# Nanobody mutations at the surface of a fungal F-box protein

This site on an F-box domain-containing protein from Sordariomycetes poses a mixed chemical problem. Small, mostly nonpolar residues on helices and loops lie beside loops that carry both acidic and basic side chains. A nanobody binding here has to cover the nonpolar surface while satisfying the polar groups it buries.

Target sequence: MASPRCFFLDLPCEIRLDIYALLLLLHTPLDKVSPSSPQIRLHPAILSVNRQIHAEGMPILYGNNTFLAHAKLLASFPRLRPWYPPVRERSVLPRIRRFHIRLRLDCDLAFDAAAATAAFCGVDELVVEVWQAAFQSADHGALRVFEGVRDVKTVRVYGSITGFEDYVGWLEGVMRCDGEIEDGKDAGPVGTMPS

Starting nanobody sequence: QVQLVESGGGLVQAGGSLRLSCAASRRIFSRFAVAWFRQAPGKEREFVAKINWIDDDITYGDSVKGRFTISRDNAEYLVYLQMDSLKPEDTAVYYCAAVYARFDSDDAEDYRYWGQGTQVTVSS

Co-folded model of the target and the binder:
Amino acid sequence: MASPRCFFLDLPCEIRLDIYALLLLLHTPLDKVSPSSPQIRLHPAILSVNRQIHAEGMPILYGNNTFLAHAKLLASFPRLRPWYPPVRERSVLPRIRRFHIRLRLDCDLAFDAAAATAAFCGVDELVVEVWQAAFQSADHGALRVFEGVRDVKTVRVYGSITGFEDYVGWLEGVMRCDGEIEDGKDAGPVGTMPS
Amino acid sequence: QVQLVESGGGLVQAGGSLRLSCAASRRIFSRFAVAWFRQAPGKEREFVAKINWIDDDITYGDSVKGRFTISRDNAEYLVYLQMDSLKPEDTAVYYCAAVYARFDSDDAEDYRYWGQGTQVTVSS
């Protein structure tokens, strides 16, 4: 009589998406992860089952997870966790829409403003975690590389920002703005406004 | 309100050439990939060519490869489409579109900014 069939595809789309989220999303924020205490196992093998499941699941895995950006190569060498291999496939990299980057403020950065603009304009999330080795040894200067970034839906800059919180607030606002500001004519940062 | 503006369309005989230009109302192209699409009456939009401004990476649609050339002018923030060896099948409204460079694509659905279009008519 009737042979077995894949009942998963008979489920409503919203139920399938919930199942993909259980299998393909990692919920622990990148600033709280530990290799000694993994919280949930990623199950990407489901993406190999058939074309429909692959098409439905790929946006979950690559679009809804936050990836750690590389300290020099930024969005071209992202990792889902520090101990996972980086994503290198060029056809996959544009699917990644959420980034977390760690910066040390009291060192020269390995990238410039053009690289940051190319990497992060139009992404769904950019989290910039800043730190420094010596308390209050750095100003906001390193963060200026992000002043050309635009159209980021969710932006958060946090960490060692004592003394330039107003600049950070301004920078977060600029990065959420549409890309209508002309090249070479950026809005002034809060730190350059009259007192 | 960023607007893209195409120019250079018109009527030309088969075998002829036209050069289309695309400009933004603001000089914003350095963040973007810029593409040309075309649409003939009663048909869906077709990918023609794209250029990624940041790394100058270029891609052509199969139906125009070897006949069309996309290029840019960094000083004037313009994108050009040089169309040579035109055929009646190239008759369409040609659109300039832009999307952030990281997300460049052959799919019209991925593009954020669009021009109004310019008519190209190739007579036999």

All structures and outcomes here come from computed predictions, with no affinity measured. Residues are numbered sequentially along each chain, not by an antibody scheme, and every mutation is in the nanobody.

In the starting model, CDR3 residues Y100, R102 and F103 lay against the target around I96, G122 and D151. CDR2 contributed I54, against target A118, while CDR1 reached target T117, R150 and the acidic loop around E180.

## Y100→T

The mutation Y100→T in CDR3 was predicted to be strongly deleterious. The tyrosine had rested against target C121, G122 and D151 and hydrogen-bonded to the backbone of G179. With threonine, the nanobody could not be placed reliably. Threonine keeps a hydroxyl but probably lacks the reach and flat surface to cover this patch.

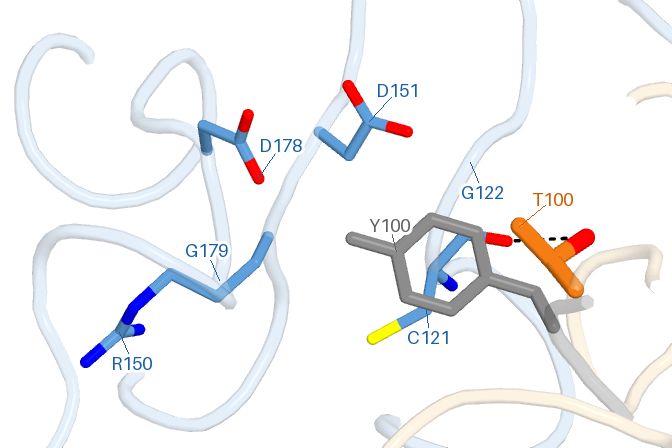
Y100→T, with the old side chain in gray, the new one in orange, and target residues including C121, G122 and D151 in blue. Throughout, dashed lines are the polar contacts of just the one model drawn; the text counts only contacts that most of the models share.

## W53→L

With W53→L in CDR2, the variant outperformed the starting design in silico and became the best design so far. Neither side chain made a lasting contact with the target, so direct contacts do not explain the gain.

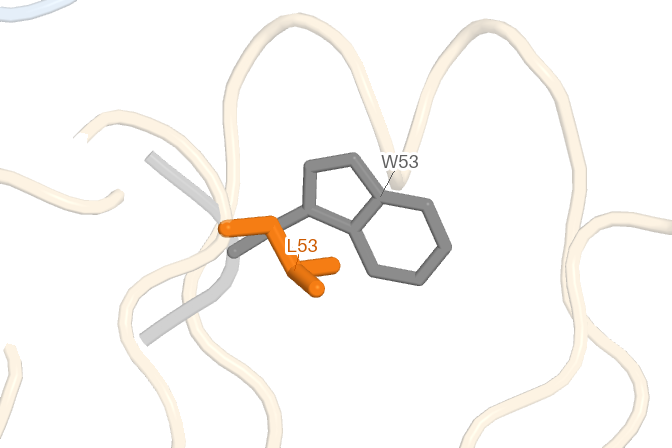
W53→L, with no target residue near enough to be drawn.

## Y100→I

Predicted binding was sharply reduced when Y100→I was added to the L53 design. The tyrosine had still covered target C121, G122 and D151, its hydrogen bond now going to D151. Isoleucine gave no dependable binding geometry, suggesting that hydrophobicity alone cannot replace a ring with a polar tip.

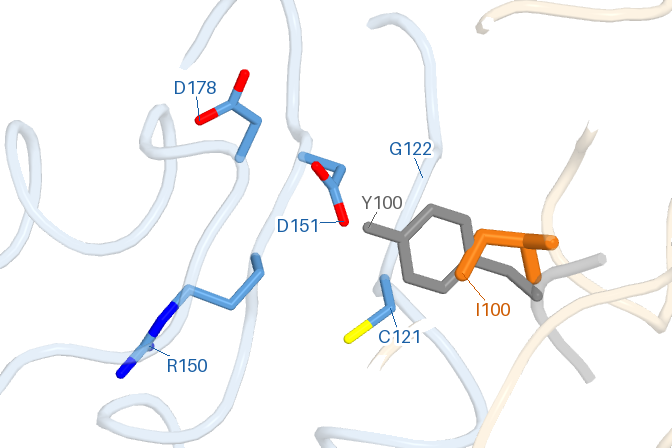
Y100→I beside target C121, G122, R150 and D151.

## R27→K, I54→Y and R102→D

The combination R27→K, I54→Y and R102→D was far inferior by the score to the best design so far. R27 had hydrogen-bonded to the target's D178 backbone, and I54 had touched target A118. R102 had lain against target A75, F99 and A119 while bonding to the backbones of L93 and I96. No credible complex remained. Aspartate cannot donate hydrogen bonds to backbone carbonyls, a plausible cause, although the other mutations may have contributed.

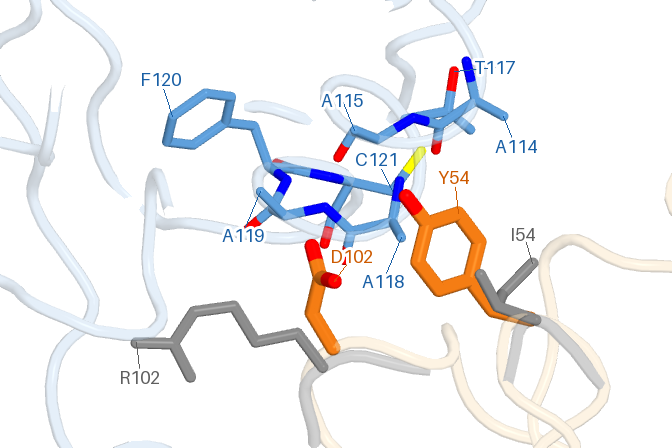
R102→D and I54→Y, laid onto the earlier design's pose, near target A114, T117, A118 and A119.

## R27→S, Y100→R and Y113→V

Together, R27→S, Y100→R and Y113→V were predicted to destabilize the complex severely. R27 had met target D178 and G179, Y100 had covered the patch at target C121, and Y113 had only grazed target D178. The variant's placement was uncertain. Arginine at 100 would remove the ring and bring positive charge near target R150, but its effect was not isolated.

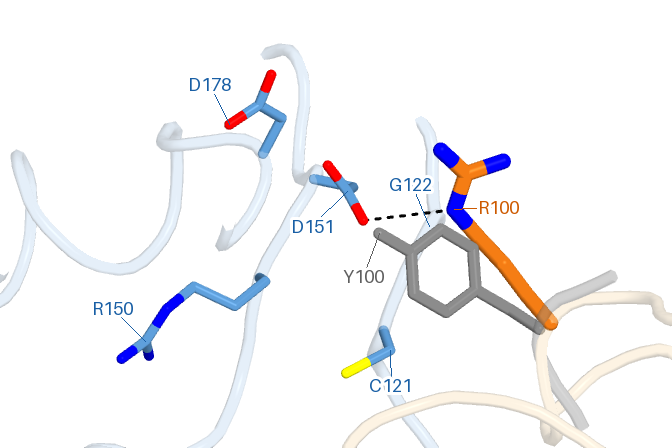
Y100→R among target C121, R150, D151 and D178.

## S30→G and R102→Y

The variant carrying S30→G and R102→Y underperformed badly in silico. S30 had merely brushed target T117, whereas R102 had bonded to the target backbone at L93 and I96. No trustworthy pose emerged. Losing arginine seems the likelier cause, since tyrosine cannot reproduce its spread of donors, though glycine may also have loosened CDR1.

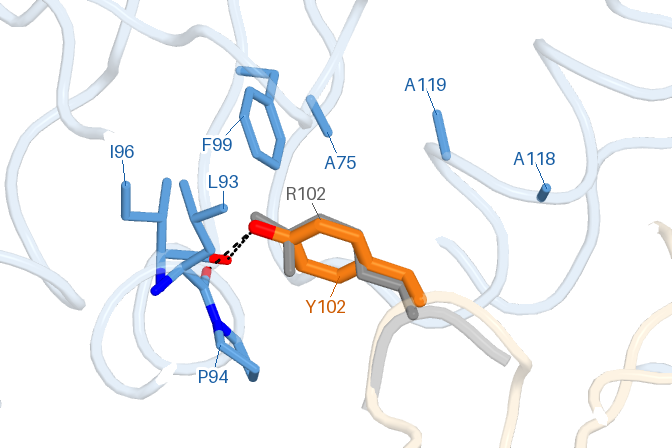
R102→Y near target L93, I96, F99 and A119.

## R26→T, S30→N and F103→W

Predicted binding was improved by R26→T, S30→N and F103→W, and all three were carried forward with L53. Position 26 had no stable target contact just before or after the change, and position 30 lost its faint touch on target T117. W103 kept the phenylalanine's packing against target P94, R97, G122 and V123 and added a hydrogen bond to the P94 backbone.

Tryptophan's indole offers both an aromatic face and an NH donor, which may explain the gain, although it was not tested alone. Elsewhere, nanobody I28 gained contact with target R150 and G179, and nanobody I54 with target T117.

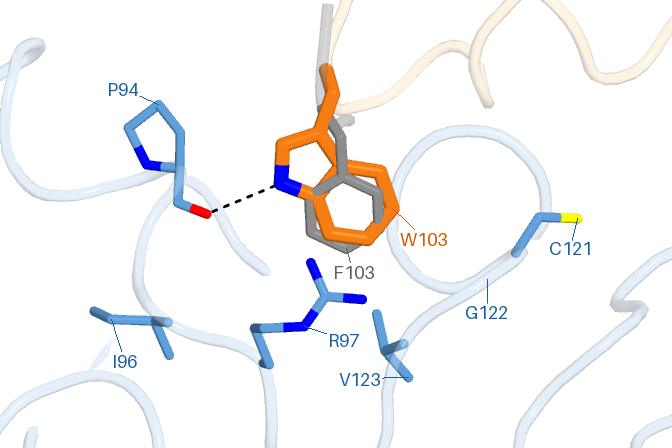
F103→W with target P94, R97, G122 and V123.

## R27→K and Y113→L

The pair R27→K and Y113→L was inferior by the score to the new best design so far. R27 had skimmed target E180 and E182, and lysine settled against E180. Position 113 had no persistent target contact in either form. These small differences leave the decline unexplained.

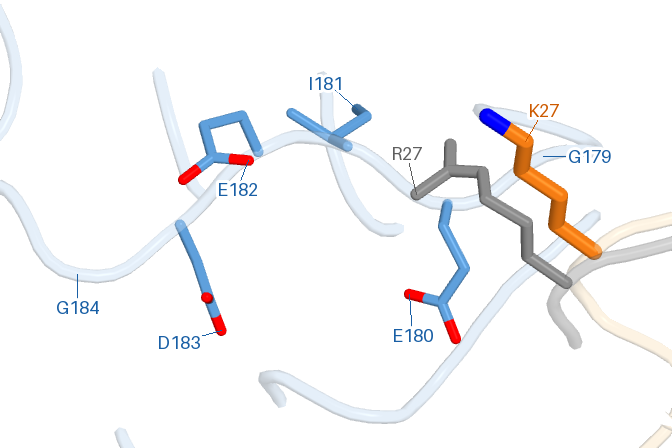
R27→K beside target E180, I181 and E182.

## R31→W and R102→H

Introducing R31→W with R102→H was predicted to be highly deleterious. R31 had lain along target T117, C121 and G148 and hydrogen-bonded to the G148 backbone, despite the like charge of target R150 nearby. R102 had held its bonds to target L93 and I96. The variant had no well-defined bound position. Rigid rings may not reach the backbone groups that these flexible arginines did, but the two effects cannot be separated.

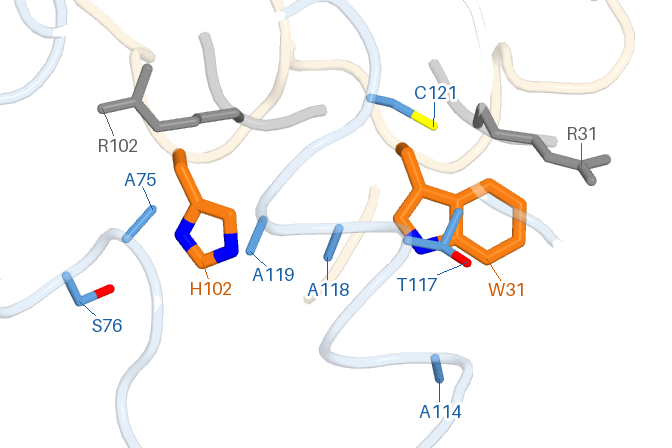
R31→W and R102→H near target A75, T117, A118 and C121.

## A33→I and A101→V

The mutations A33→I and A101→V were predicted to stabilize the complex, and both joined the best design so far. Position 33 in CDR1 made no steady target contact with either side chain. In CDR3, A101 had scarcely reached target A118, whereas valine packed against it, while nanobody R102 lost contact with target A75 and A119. A slightly larger nonpolar group plausibly fits better against the helix at A118, though I33 could have helped from within the nanobody.

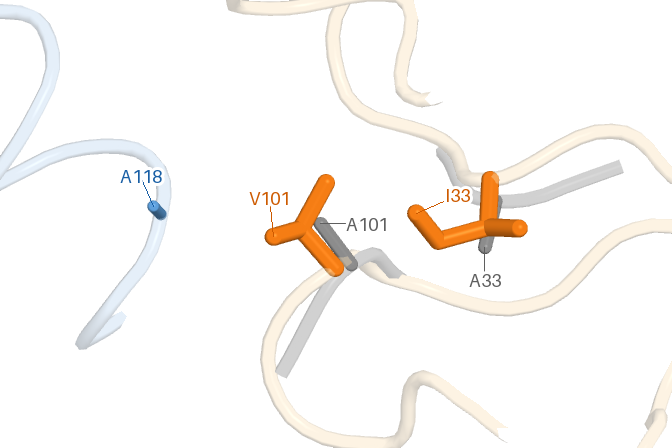
A101→V and A33→I, shown with target A118.

## Y100→W

On this background, Y100→W greatly underperformed in silico. Tryptophan retained the contacts with target C121, G122 and D151, including a hydrogen bond to D151, and also touched R150. Nanobody R112 gained salt bridges to target D151 and D178. However, R31 lost its packing on target C121 and R150, and I54 lost target A114.

The larger ring may have disturbed its neighbors' fit. Taken with threonine and isoleucine, this suggests that position 100 depends on tyrosine's particular size and shape.

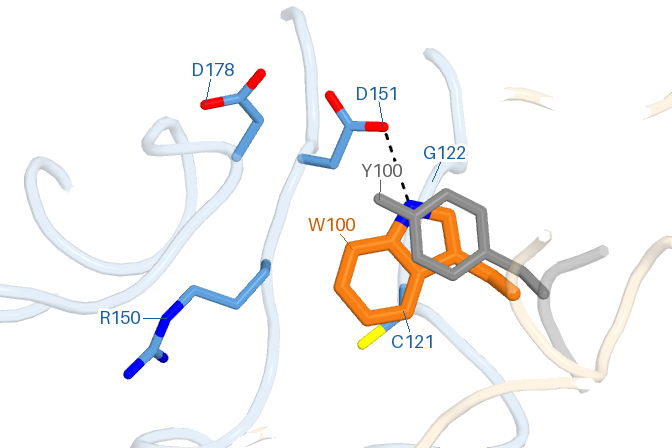
Y100→W against target C121, G122, R150 and D151.

## R27→L and R102→K

Predicted binding was greatly reduced by R27→L with R102→K. Leucine gave up a salt bridge to target E182. R102 had touched target F99 and bonded to the backbones of L93, I96 and A118, the last through its own backbone. Lysine bonded to the target's A119 backbone instead, and the nanobody shifted, with I28 moving from target G179 to E180 and I54 leaving target A114. Positive charge alone thus seems insufficient at 102, though the lost salt bridge may also have mattered.

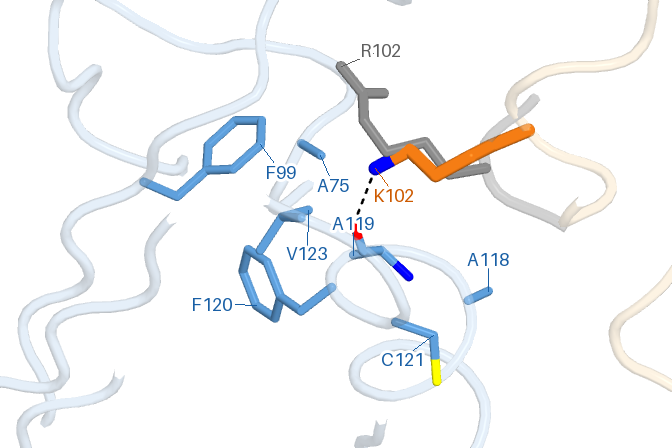
R102→K near target F99, A118 and A119.

## R27→K, I28→M and V101→I

The set R27→K, I28→M and V101→I was predicted to be deleterious. Lysine exchanged the salt bridge to target E182 for packing on E180. Methionine kept I28's contacts with target R150 and G179 and added D178, while I101 still met target A118. The lost ion pair may have outweighed the added packing, but no mutation was isolated.

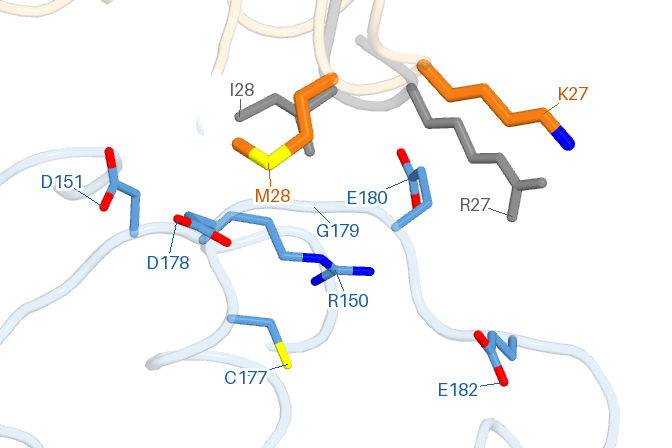
I28→M and R27→K with target R150, D178, G179, E180 and E182.

## I54→L, Y100→N and R102→K

A variant combining I54→L, Y100→N and R102→K was far inferior by the score. I54 had spanned target A114, T117 and A118, Y100 had bonded to target D151, and R102 to target L93 and I96. No convincing bound arrangement was found. The result agreed with earlier losses at 100 and 102 and says little about leucine at 54.

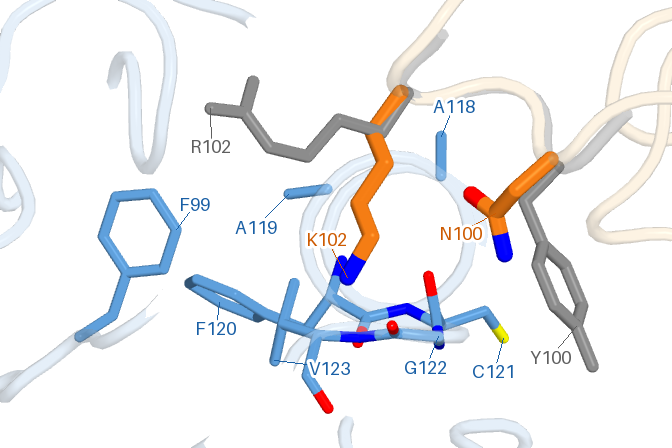
R102→K and Y100→N, laid onto the earlier design's pose, near target F99, A119, C121 and G122.

## R31→E and V101→R

Pairing R31→E with V101→R was predicted to destabilize the complex strongly. Glutamate only grazed target T117 and C121 and lost R31's bond to the target's G148 backbone. Arginine at 101 hardly reached target A118, where valine had packed, and nanobody I54 lost target A114, T117 and A118. Any benefit of placing an opposite charge near target R150 was apparently outweighed by poorer packing, to which either mutation could have contributed.

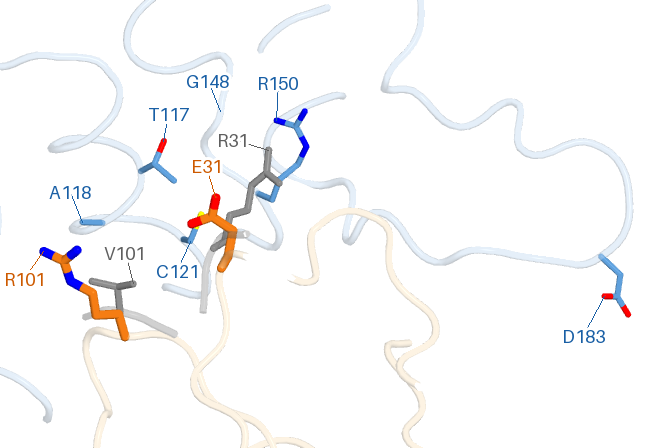
R31→E and V101→R near target T117, A118, G148 and R150.

## The resulting design

The best design overall carried R26→T, S30→N, A33→I, W53→L, A101→V and F103→W. It far outperformed the starting nanobody in silico, and its interface was predicted with confidence.

Final sequence: QVQLVESGGGLVQAGGSLRLSCAASTRIFNRFIVAWFRQAPGKEREFVAKINLIDDDITYGDSVKGRFTISRDNAEYLVYLQMDSLKPEDTAVYYCAAVYVRWDSDDAEDYRYWGQGTQVTVSS

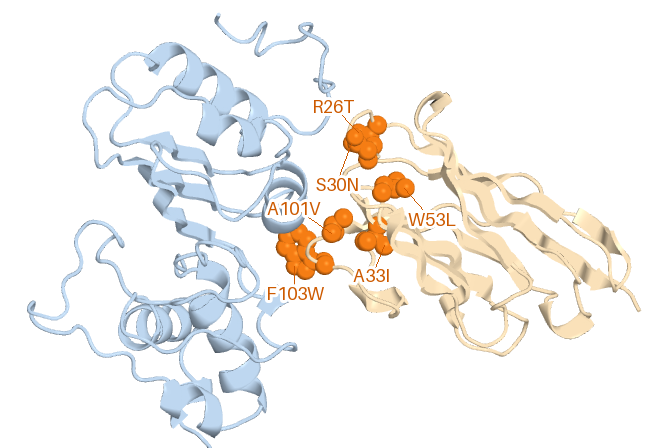
The final complex, with the target in pale blue, the nanobody in pale orange, and side chains that differ from the start as orange spheres.

## What this target wants from a binder

The predictions favor a CDR3 that combines close packing with hydrogen bonds, many of them to the target's backbone. That means tyrosine at 100 against target C121, G122 and D151, and arginine at 102 reaching target L93 and I96. Valine at 101 against target A118 and tryptophan at 103 bonding to target P94 both appeared in improved variants. Around this core, the favored design has R31 bonded to target G148, R27 paired with target E182, and nonpolar I28 and I54 against the target's loops and helix, respectively.

The predictions argue most directly against replacing Y100, even with a larger aromatic. They also disfavor replacing R102, R31 or R27, although these were only changed alongside other residues. At 102 and 27, even variants that kept the charge with lysine were predicted to bind less well.